Biochemist: The target is mitochondrial Cx9C motif-containing protein 4 from leotiomyceta: MEENACHPQACAIQDCLSKSNYNEDKCKRQIDALYECCNTFYQQHGDNASSVSCPKAGLLRLKMKQRGLEK

The starting binder is an antibody Fv: VH: EVQLVESGGGLVKPGGSLRLSCAASGFTFSSYAMHWVRQTPEKRLEWVATISKDGSNTYFPDSVKGRFTISRDNAKNSLYLQMNSLRAEDTAVYYCARGKSRLNLIFGSYMDVWGQGTTVTVSS VL: DIVMTQTPLSLSVTPGQPASISCKSSQRLESVFLDGVLNWYLQKPGQSPQLLIYYADKRASGVPDRFSGSGSGTDFTLKISRVEAEDVGVYYCMQSVKPPFTFGGGTKVEIK

Structure prediction before any mutation:
């Protein structure tokens, strides 16, 4: 249950990267969607929760800040 | 108990072809991505090919793309590497390796089990 | 391609003394999910490579706790707290952030 949080978004990234020869710039939408999903996950369950589809909360915040996704 | 055994290596002339096999046992083969990695005579390790657990995605470096094909038969617990248009620089020991990763995806894959290797020599 | 540079190329260690191996990458080794997507392998004489450390700091099953990994971004380190005779071999780092997956050139560790 917790381990399945944001799994569709993670799979969408792998599919996109495979089709784009691992060009992340072509997968921005999928990556941003994962990070927003994971941010909601941590807001609901706390930073000590985990999902295999999400970076740890600290890394997630760094990535979202770098990408301009923080509120 | 977890075992990977490569076979099919040998001596081949430049331009020739060779098919390597890897027999897997002791684990659920169809649940894992698989890799081929070669070790040159200079002892450098080079990734050669990756195949997803269901065989639907394959990946190669440019050095072998178009010449090598990776495939698997999950019913036979077997992994294959078809090598065509072989060149002297393809001379190496070829290992098959079991991939593990977060979510069993290709990126972030590490190779937790390796076979013993099979030697391919490309020489005139 | 991501270039992996290992230093030193070889290391001669008195038994019981520590050893440290550096791996530097030409690009950050972080994925969408993880920082530090860097693996370490040991190839003992006459054997195939074996996994020691995955994801920068996680020991593989059966690996003694005298082996530890650290680092993130582009700089990674493998440490052996007390080198034993069975630790002799060539150590390789590897990135699997994106294809082509690439290995470092290796660090030979031997006992003096």
């Amino acid at each position: 249950m917790e381990e399945n949080a944001c799994h569709p978004q993670a799979c969408a990234i792998q599919d996109c990267l495979s089709k784009s020869n691992y060009n992340e710039d072509k997968c921005k939408r999928q990556i941003d969607a994962l990070y927003e999903c994971c941010n909601t996950f941590y807001q609901q369950h706390g930073d000590n929760a985990s999902s295999v589809s999400c970076p740890k909360a600290g890394l997630l915040r760094l990535k979202m800040k770098q990408r301009g996704l923080e509120k | 108990e977890v075992q990977l055994v490569e076979s099919g290596g040998g001596l081949v002339k430049p331009g020739g072809s060779l098919r390597l096999s890897c027999a897997a046992s002791g684990f659920t083969f169809s649940s894992y991505a698989m890799h081929w990695v070669r070790q040159t005579p200079e002892k450098r390790l080079e990734w050669v090919a990756t195949i997803s657990k269901d065989g639907s995605n394959t990946y190669f470096p440019d050095s072998v793309k178009g010449r090598f094909t990776i495939s698997r038969d999950n019913a036979k617990n077997s992994l294959y590497l078809q090598m065509n248009s072989l060149r002297a620089e393809d001379t190496a020991v070829y290992y098959c390796a079991r991939g593990k990763s977060r979510l069993n995806l290709i990126f972030g894959s590490y190779m937790d089990v390796w076979g013993q290797g099979t030697t391919v020599t490309v020489s005139s | 391609d991501i270039v992996m540079t290992q230093t030193p190329l070889s290391l001669s260690v008195t038994p019981g003394q520590p050893a440290s191996i550096s791996c530097k990458s030409s690009q950050r080794l972080e994925s969408v999910f993880l920082d530090g997507v860097l693996n370490w392998y040991l190839q003992k004489p006459g054997q195939s490579p074996q996994l020691l450390i995955y994801y920068a700091d996680k020991r593989a099953s059966g690996v003694p706790d005298r082996f530890s990994g650290s680092g993130s971004g582009t700089d990674f380190t493998l440490k052996i707290s007390r080198v034993e005779a069975e630790d002799v071999g060539v150590y390789y780092c590897m990135q699997s952030v994106k294809p082509p997956f690439t290995f470092g050139g290796g660090t030979k560790v031997e006992i003096k």

Where do they meet?

Structural biologist: Numbering runs sequentially along each chain. The heavy chain (HC) meets target Q14, L17 and S18 on a helix, and loop residues Y22 and V52 to C54. The light chain (LC) sets CDR-L1 against target A10, I13, I31, L34 and Y35, and reaches K63. All structures and effects on binding here are computed, not measured.

Biochemist: The first trial changes HC F to E at position 107 and LC F to G at position 33. What happens?

Structural biologist: It is predicted to be severely damaging. HC F107 lay against target Q14, L17 and Y22, and LC F33 against target A10, L34 and S53. Losing both rings probably strips away hydrophobic contact, though the variant cannot be placed reliably.

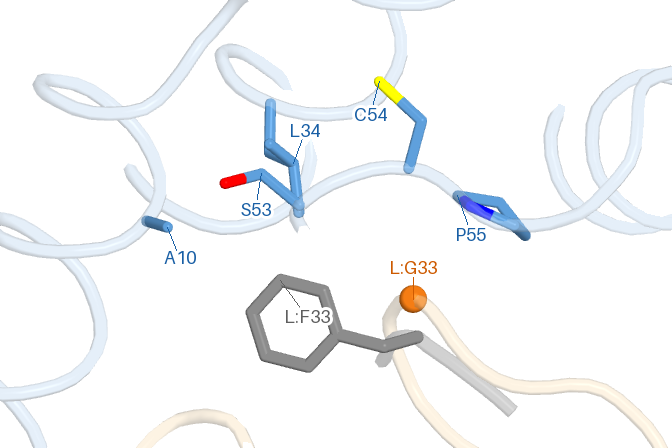
LC F to G at position 33 near target A10, L34 and S53, with the old side chain gray, the new orange and target residues blue. Each close-up shows one of several predicted models, with close polar atoms joined by dashes; only those that persist from model to model count as bonds in the text.

Biochemist: HC Y to F at position 59, with LC V to T at position 32?

Structural biologist: That comes out behind in the prediction, with an uncertain pose. Phenylalanine lacks the hydroxyl for hydrogen bonding to target S18, while threonine brings polarity where valine touched target I13, I31 and Y35. Either could matter.

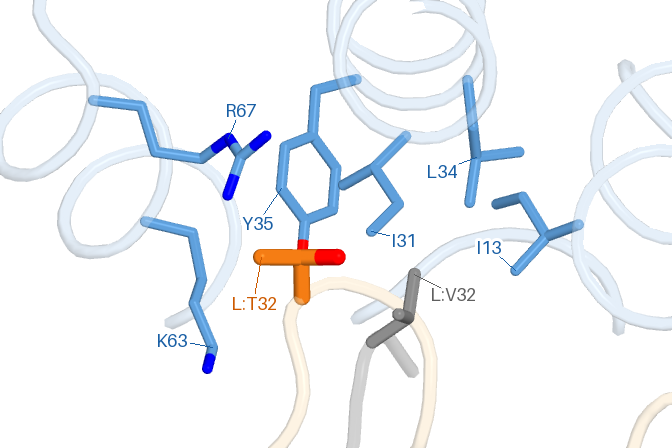
LC V to T at position 32, overlaid on the earlier pose, near target I13, I31 and Y35.

Biochemist: And LC V to Q at position 32, with D to S at position 35?

Structural biologist: Binding is predicted to weaken. No dependable pose emerges, but polar glutamine may suit valine's hydrophobic patch poorly, and serine shortens the side chain that met target L59.

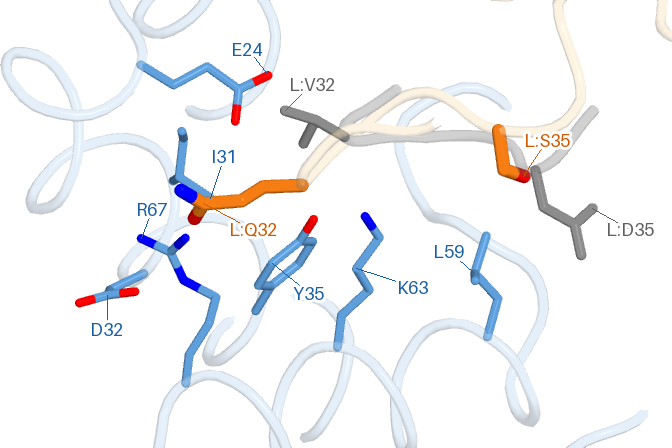
LC V to Q at position 32 and D to S at position 35, overlaid on the earlier pose, near target I31, Y35 and L59.

Biochemist: What about LC E to H at position 30 and V to Y at position 32?

Structural biologist: They are predicted to impair binding. The charge that paired with target K63 goes, and tyrosine may crowd valine's niche, although the new geometry is unresolved.

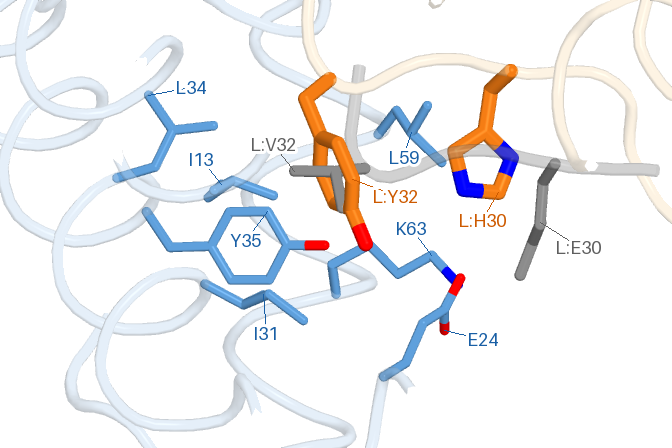
LC E to H at position 30 and V to Y at position 32, near target I13, Y35 and K63.

Biochemist: HC L to R at position 105, with LC L to F at position 34?

Structural biologist: This falls behind in the prediction. The HC leucine rested on target Q14, and the LC leucine grazed target L59. Without a trustworthy pose, the cause is unclear.

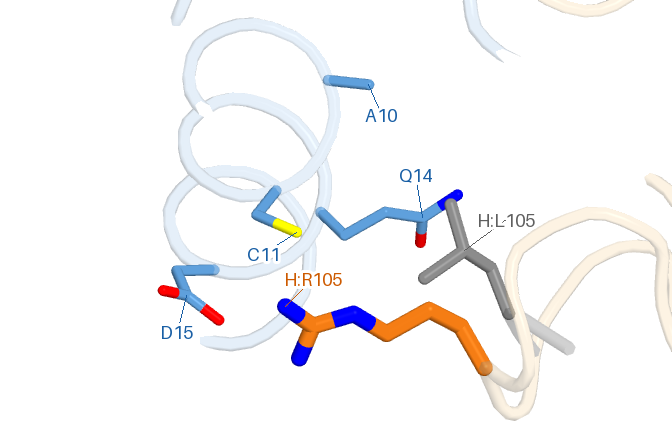
HC L to R at position 105, near target Q14 and D15.

Biochemist: HC L to N at position 105, with F to E at position 107?

Structural biologist: The pair is predicted to be advantageous and becomes the working design. HC N105 keeps leucine's contact with target Q14, while HC E107 only brushes target L17 and Y22, where the ring lay snugly. These contacts don't explain the gain.

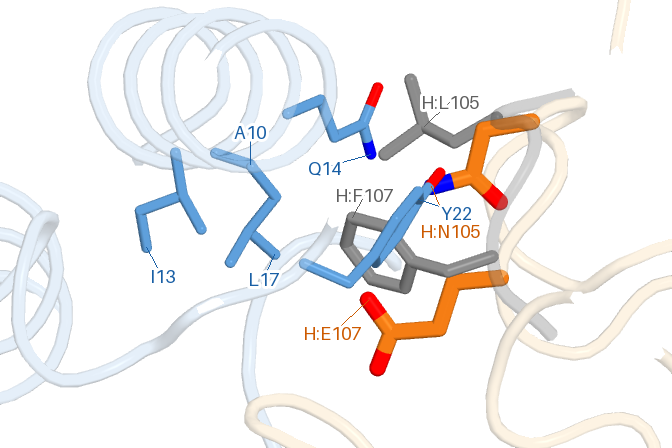
HC L to N at position 105 and F to E at position 107, near target Q14, L17 and Y22.

Biochemist: LC K to L at position 98, with P to T at position 99?

Structural biologist: Predicted binding weakens sharply. Both original residues lean on target Y22 in the working design. Replacing proline may loosen CDR-L3, but the variant's placement is uncertain.

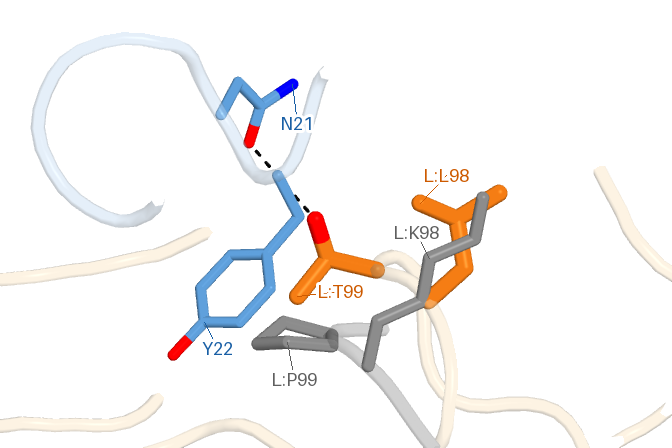
LC K to L at position 98 and P to T at position 99, near target N21 and Y22.

Biochemist: How about HC R to F at position 102 and E to P at position 107?

Structural biologist: That comes out far behind in the prediction. Phenylalanine touches target V52 and S53 but loses arginine's hydrogen bonds to the S51 and C54 backbone. Proline meets target Y22, while HC Y59 loses its bond to target S18. The missing bonds plausibly outweigh the new packing.

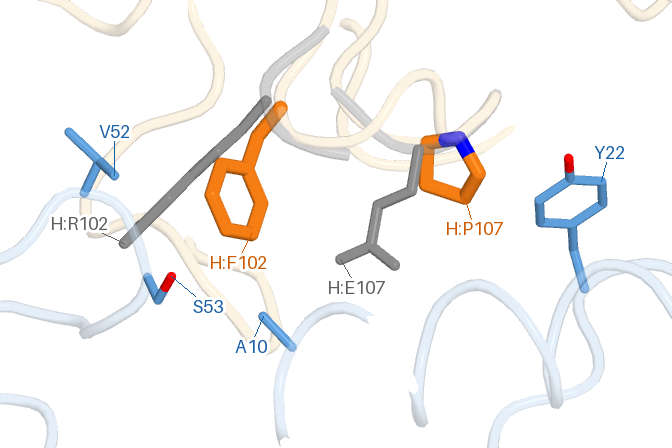
HC R to F at position 102 and E to P at position 107, with the old binder overlaid on the new pose, near target Y22, V52 and S53.

Biochemist: LC E to Y at position 30, with L to E at position 34?

Structural biologist: This is predicted to be damaging. The salt bridge to target K63 gives way to a glancing contact, a likely cost even though the LC S31 backbone gains a bond to that lysine. LC position 34 still only skims target L59.

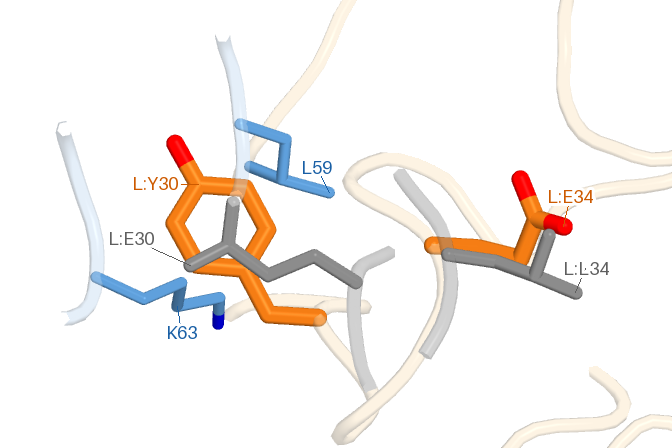
LC E to Y at position 30 and L to E at position 34, near target L59 and K63.

Biochemist: LC L to M at position 34, with K to F at position 98?

Structural biologist: They are predicted to be tolerated, without gain, so neither is kept. Methionine grazes target L59 and phenylalanine rests on target Y22, much like their predecessors.

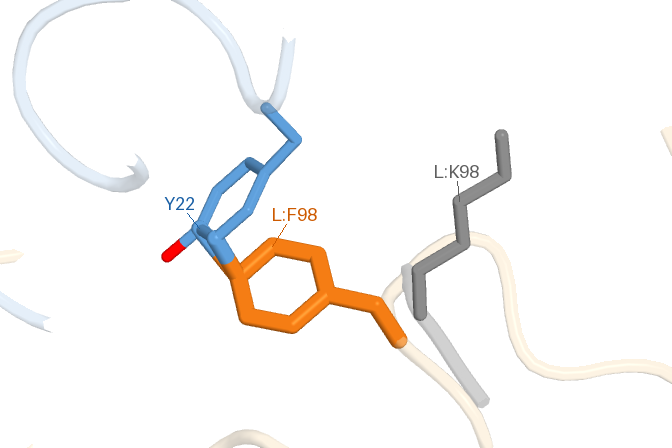
LC K to F at position 98, beside target Y22.

Biochemist: HC E to F at position 107, with LC F to W at position 33?

Structural biologist: Binding is predicted to strengthen, and both join the working design. HC F107 again covers target Q14, L17 and Y22. LC W33 keeps phenylalanine's contacts, adds target C54 and hydrogen bonds to the S53 backbone. HC N105 also gains a bond to target Q14. Either ring may contribute.

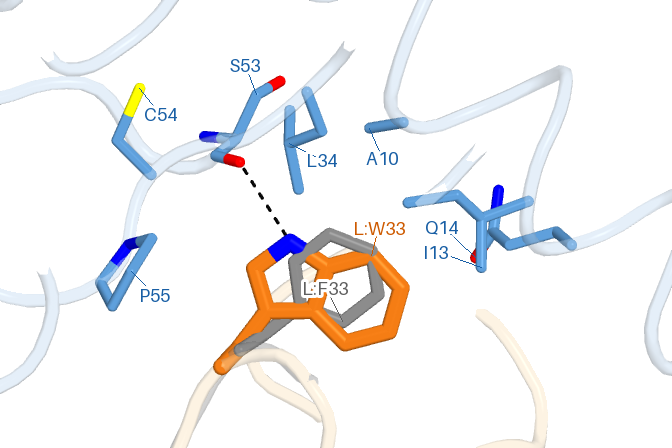
LC F to W at position 33, near target I13, L34, S53 and C54.

Biochemist: LC E to R at position 30, with L to F at position 34?

Structural biologist: The prediction puts this behind. Arginine replaces the salt bridge with a like charge near target K63, probably the larger problem, since phenylalanine, like leucine, hardly reaches target L59.

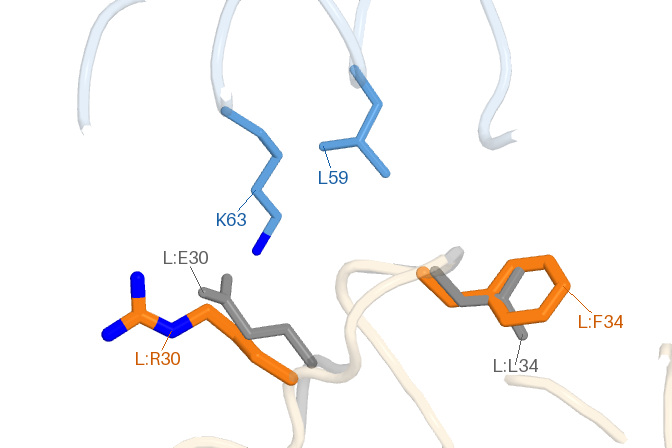
LC E to R at position 30 and L to F at position 34, near target L59 and K63.

Biochemist: What of HC N to Q at position 105 and LC W to I at position 33?

Structural biologist: They are predicted to impair binding. Glutamine trades a hydrogen bond to target Q14 for bonds to S18 and Y22. However, isoleucine loses target A10, I13, L34 and the S53 bond, and HC R102 releases the target backbone, apparently a poor exchange.

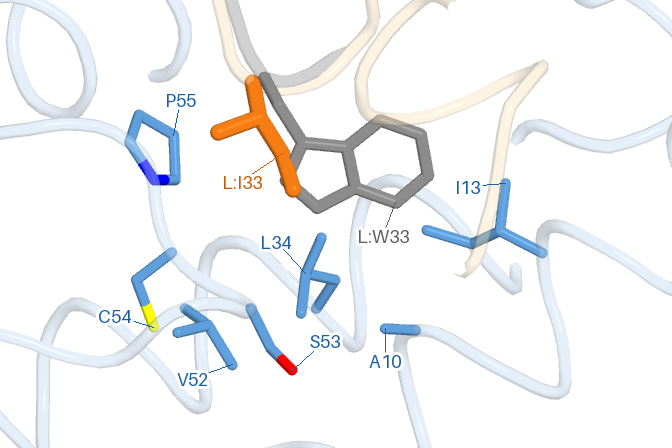
LC W to I at position 33, near target S53, C54 and P55.

Biochemist: LC W to L at position 33, with L to V at position 34?

Structural biologist: That is predicted to be highly damaging. Of tryptophan's partners, leucine retains only target C54, and LC V32 loses target I13. LC position 34 stays peripheral, so the missing ring seems the likelier cause.

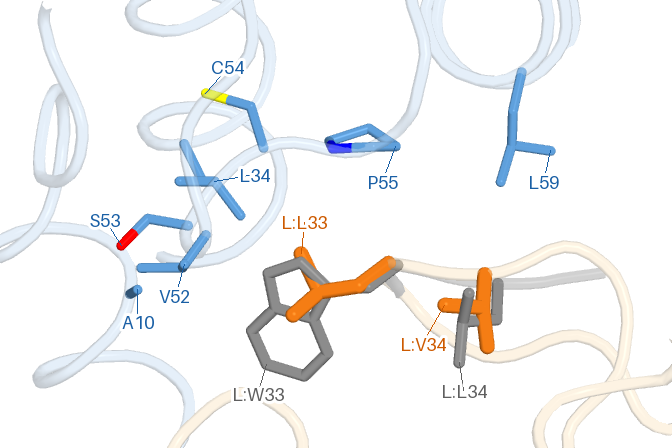
LC W to L at position 33 and L to V at position 34, near target S53, C54 and L59.

Biochemist: HC G to D at position 108, with LC V to I at position 32?

Structural biologist: This comes out ahead in the prediction, and both are kept. Isoleucine preserves valine's contacts, including the backbone bond to target Y35, and also reaches target E24. HC position 108 makes no consistent contact either way, but HC R102 regains its bond to target S51. Fuller packing or altered loop shape could be responsible.

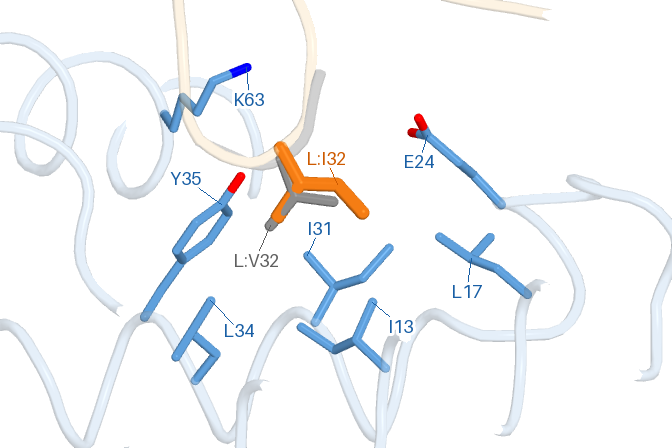
LC V to I at position 32, near target I13, E24, I31 and Y35.

Biochemist: HC F to H at position 107, with LC F to Y at position 101?

Structural biologist: Predicted binding is essentially unchanged, so the working design stands. Histidine leaves target Q14 and only skims L17 and Y22, while tyrosine loses a faint contact with target Y22. Close packing at HC position 107 may therefore be dispensable.

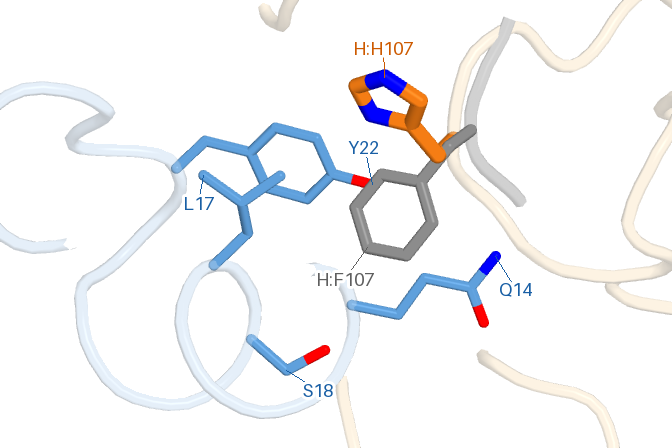
HC F to H at position 107, near target Q14, L17 and Y22.

Biochemist: Which design leads overall?

Structural biologist: The one carrying HC N105 and D108 with LC I32 and W33. It comes out far ahead of the start in the prediction, with moderate confidence in its interface: VH: EVQLVESGGGLVKPGGSLRLSCAASGFTFSSYAMHWVRQTPEKRLEWVATISKDGSNTYFPDSVKGRFTISRDNAKNSLYLQMNSLRAEDTAVYYCARGKSRLNNIFDSYMDVWGQGTTVTVSS VL: DIVMTQTPLSLSVTPGQPASISCKSSQRLESIWLDGVLNWYLQKPGQSPQLLIYYADKRASGVPDRFSGSGSGTDFTLKISRVEAEDVGVYYCMQSVKPPFTFGGGTKVEIK

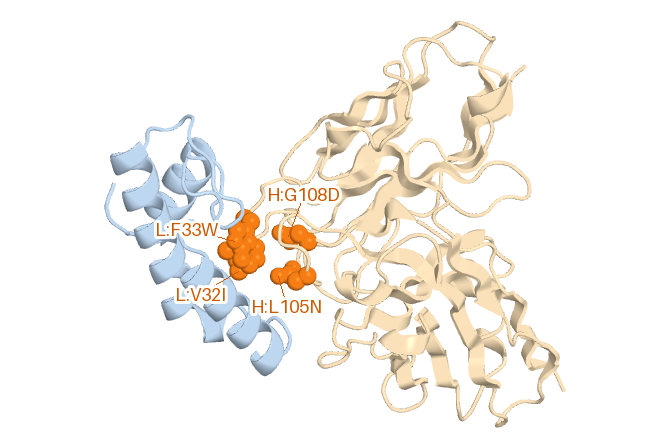
The final complex, with the target pale blue, the binder pale orange and side chains that differ from the start as orange spheres.

Biochemist: So what does this target want?

Structural biologist: Changes came in pairs, so individual preferences are inferences. In the LC, the predictions favor acidic E30 opposite target K63, a branched hydrophobic residue such as I32 against target I13, I31 and Y35, and a large aromatic such as W33 between the target's helices and its S53 loop.

In the HC, they favor R102 bonding to that loop's backbone, Y59 to target S18 and a small amide, N105, to target Q14. HC position 107 is more permissive, and LC position 98 accepts phenylalanine.

They argue against polar or bulky residues at LC position 32, nonaromatic ones at LC position 33, and giving up LC E30, LC P99 or HC R102.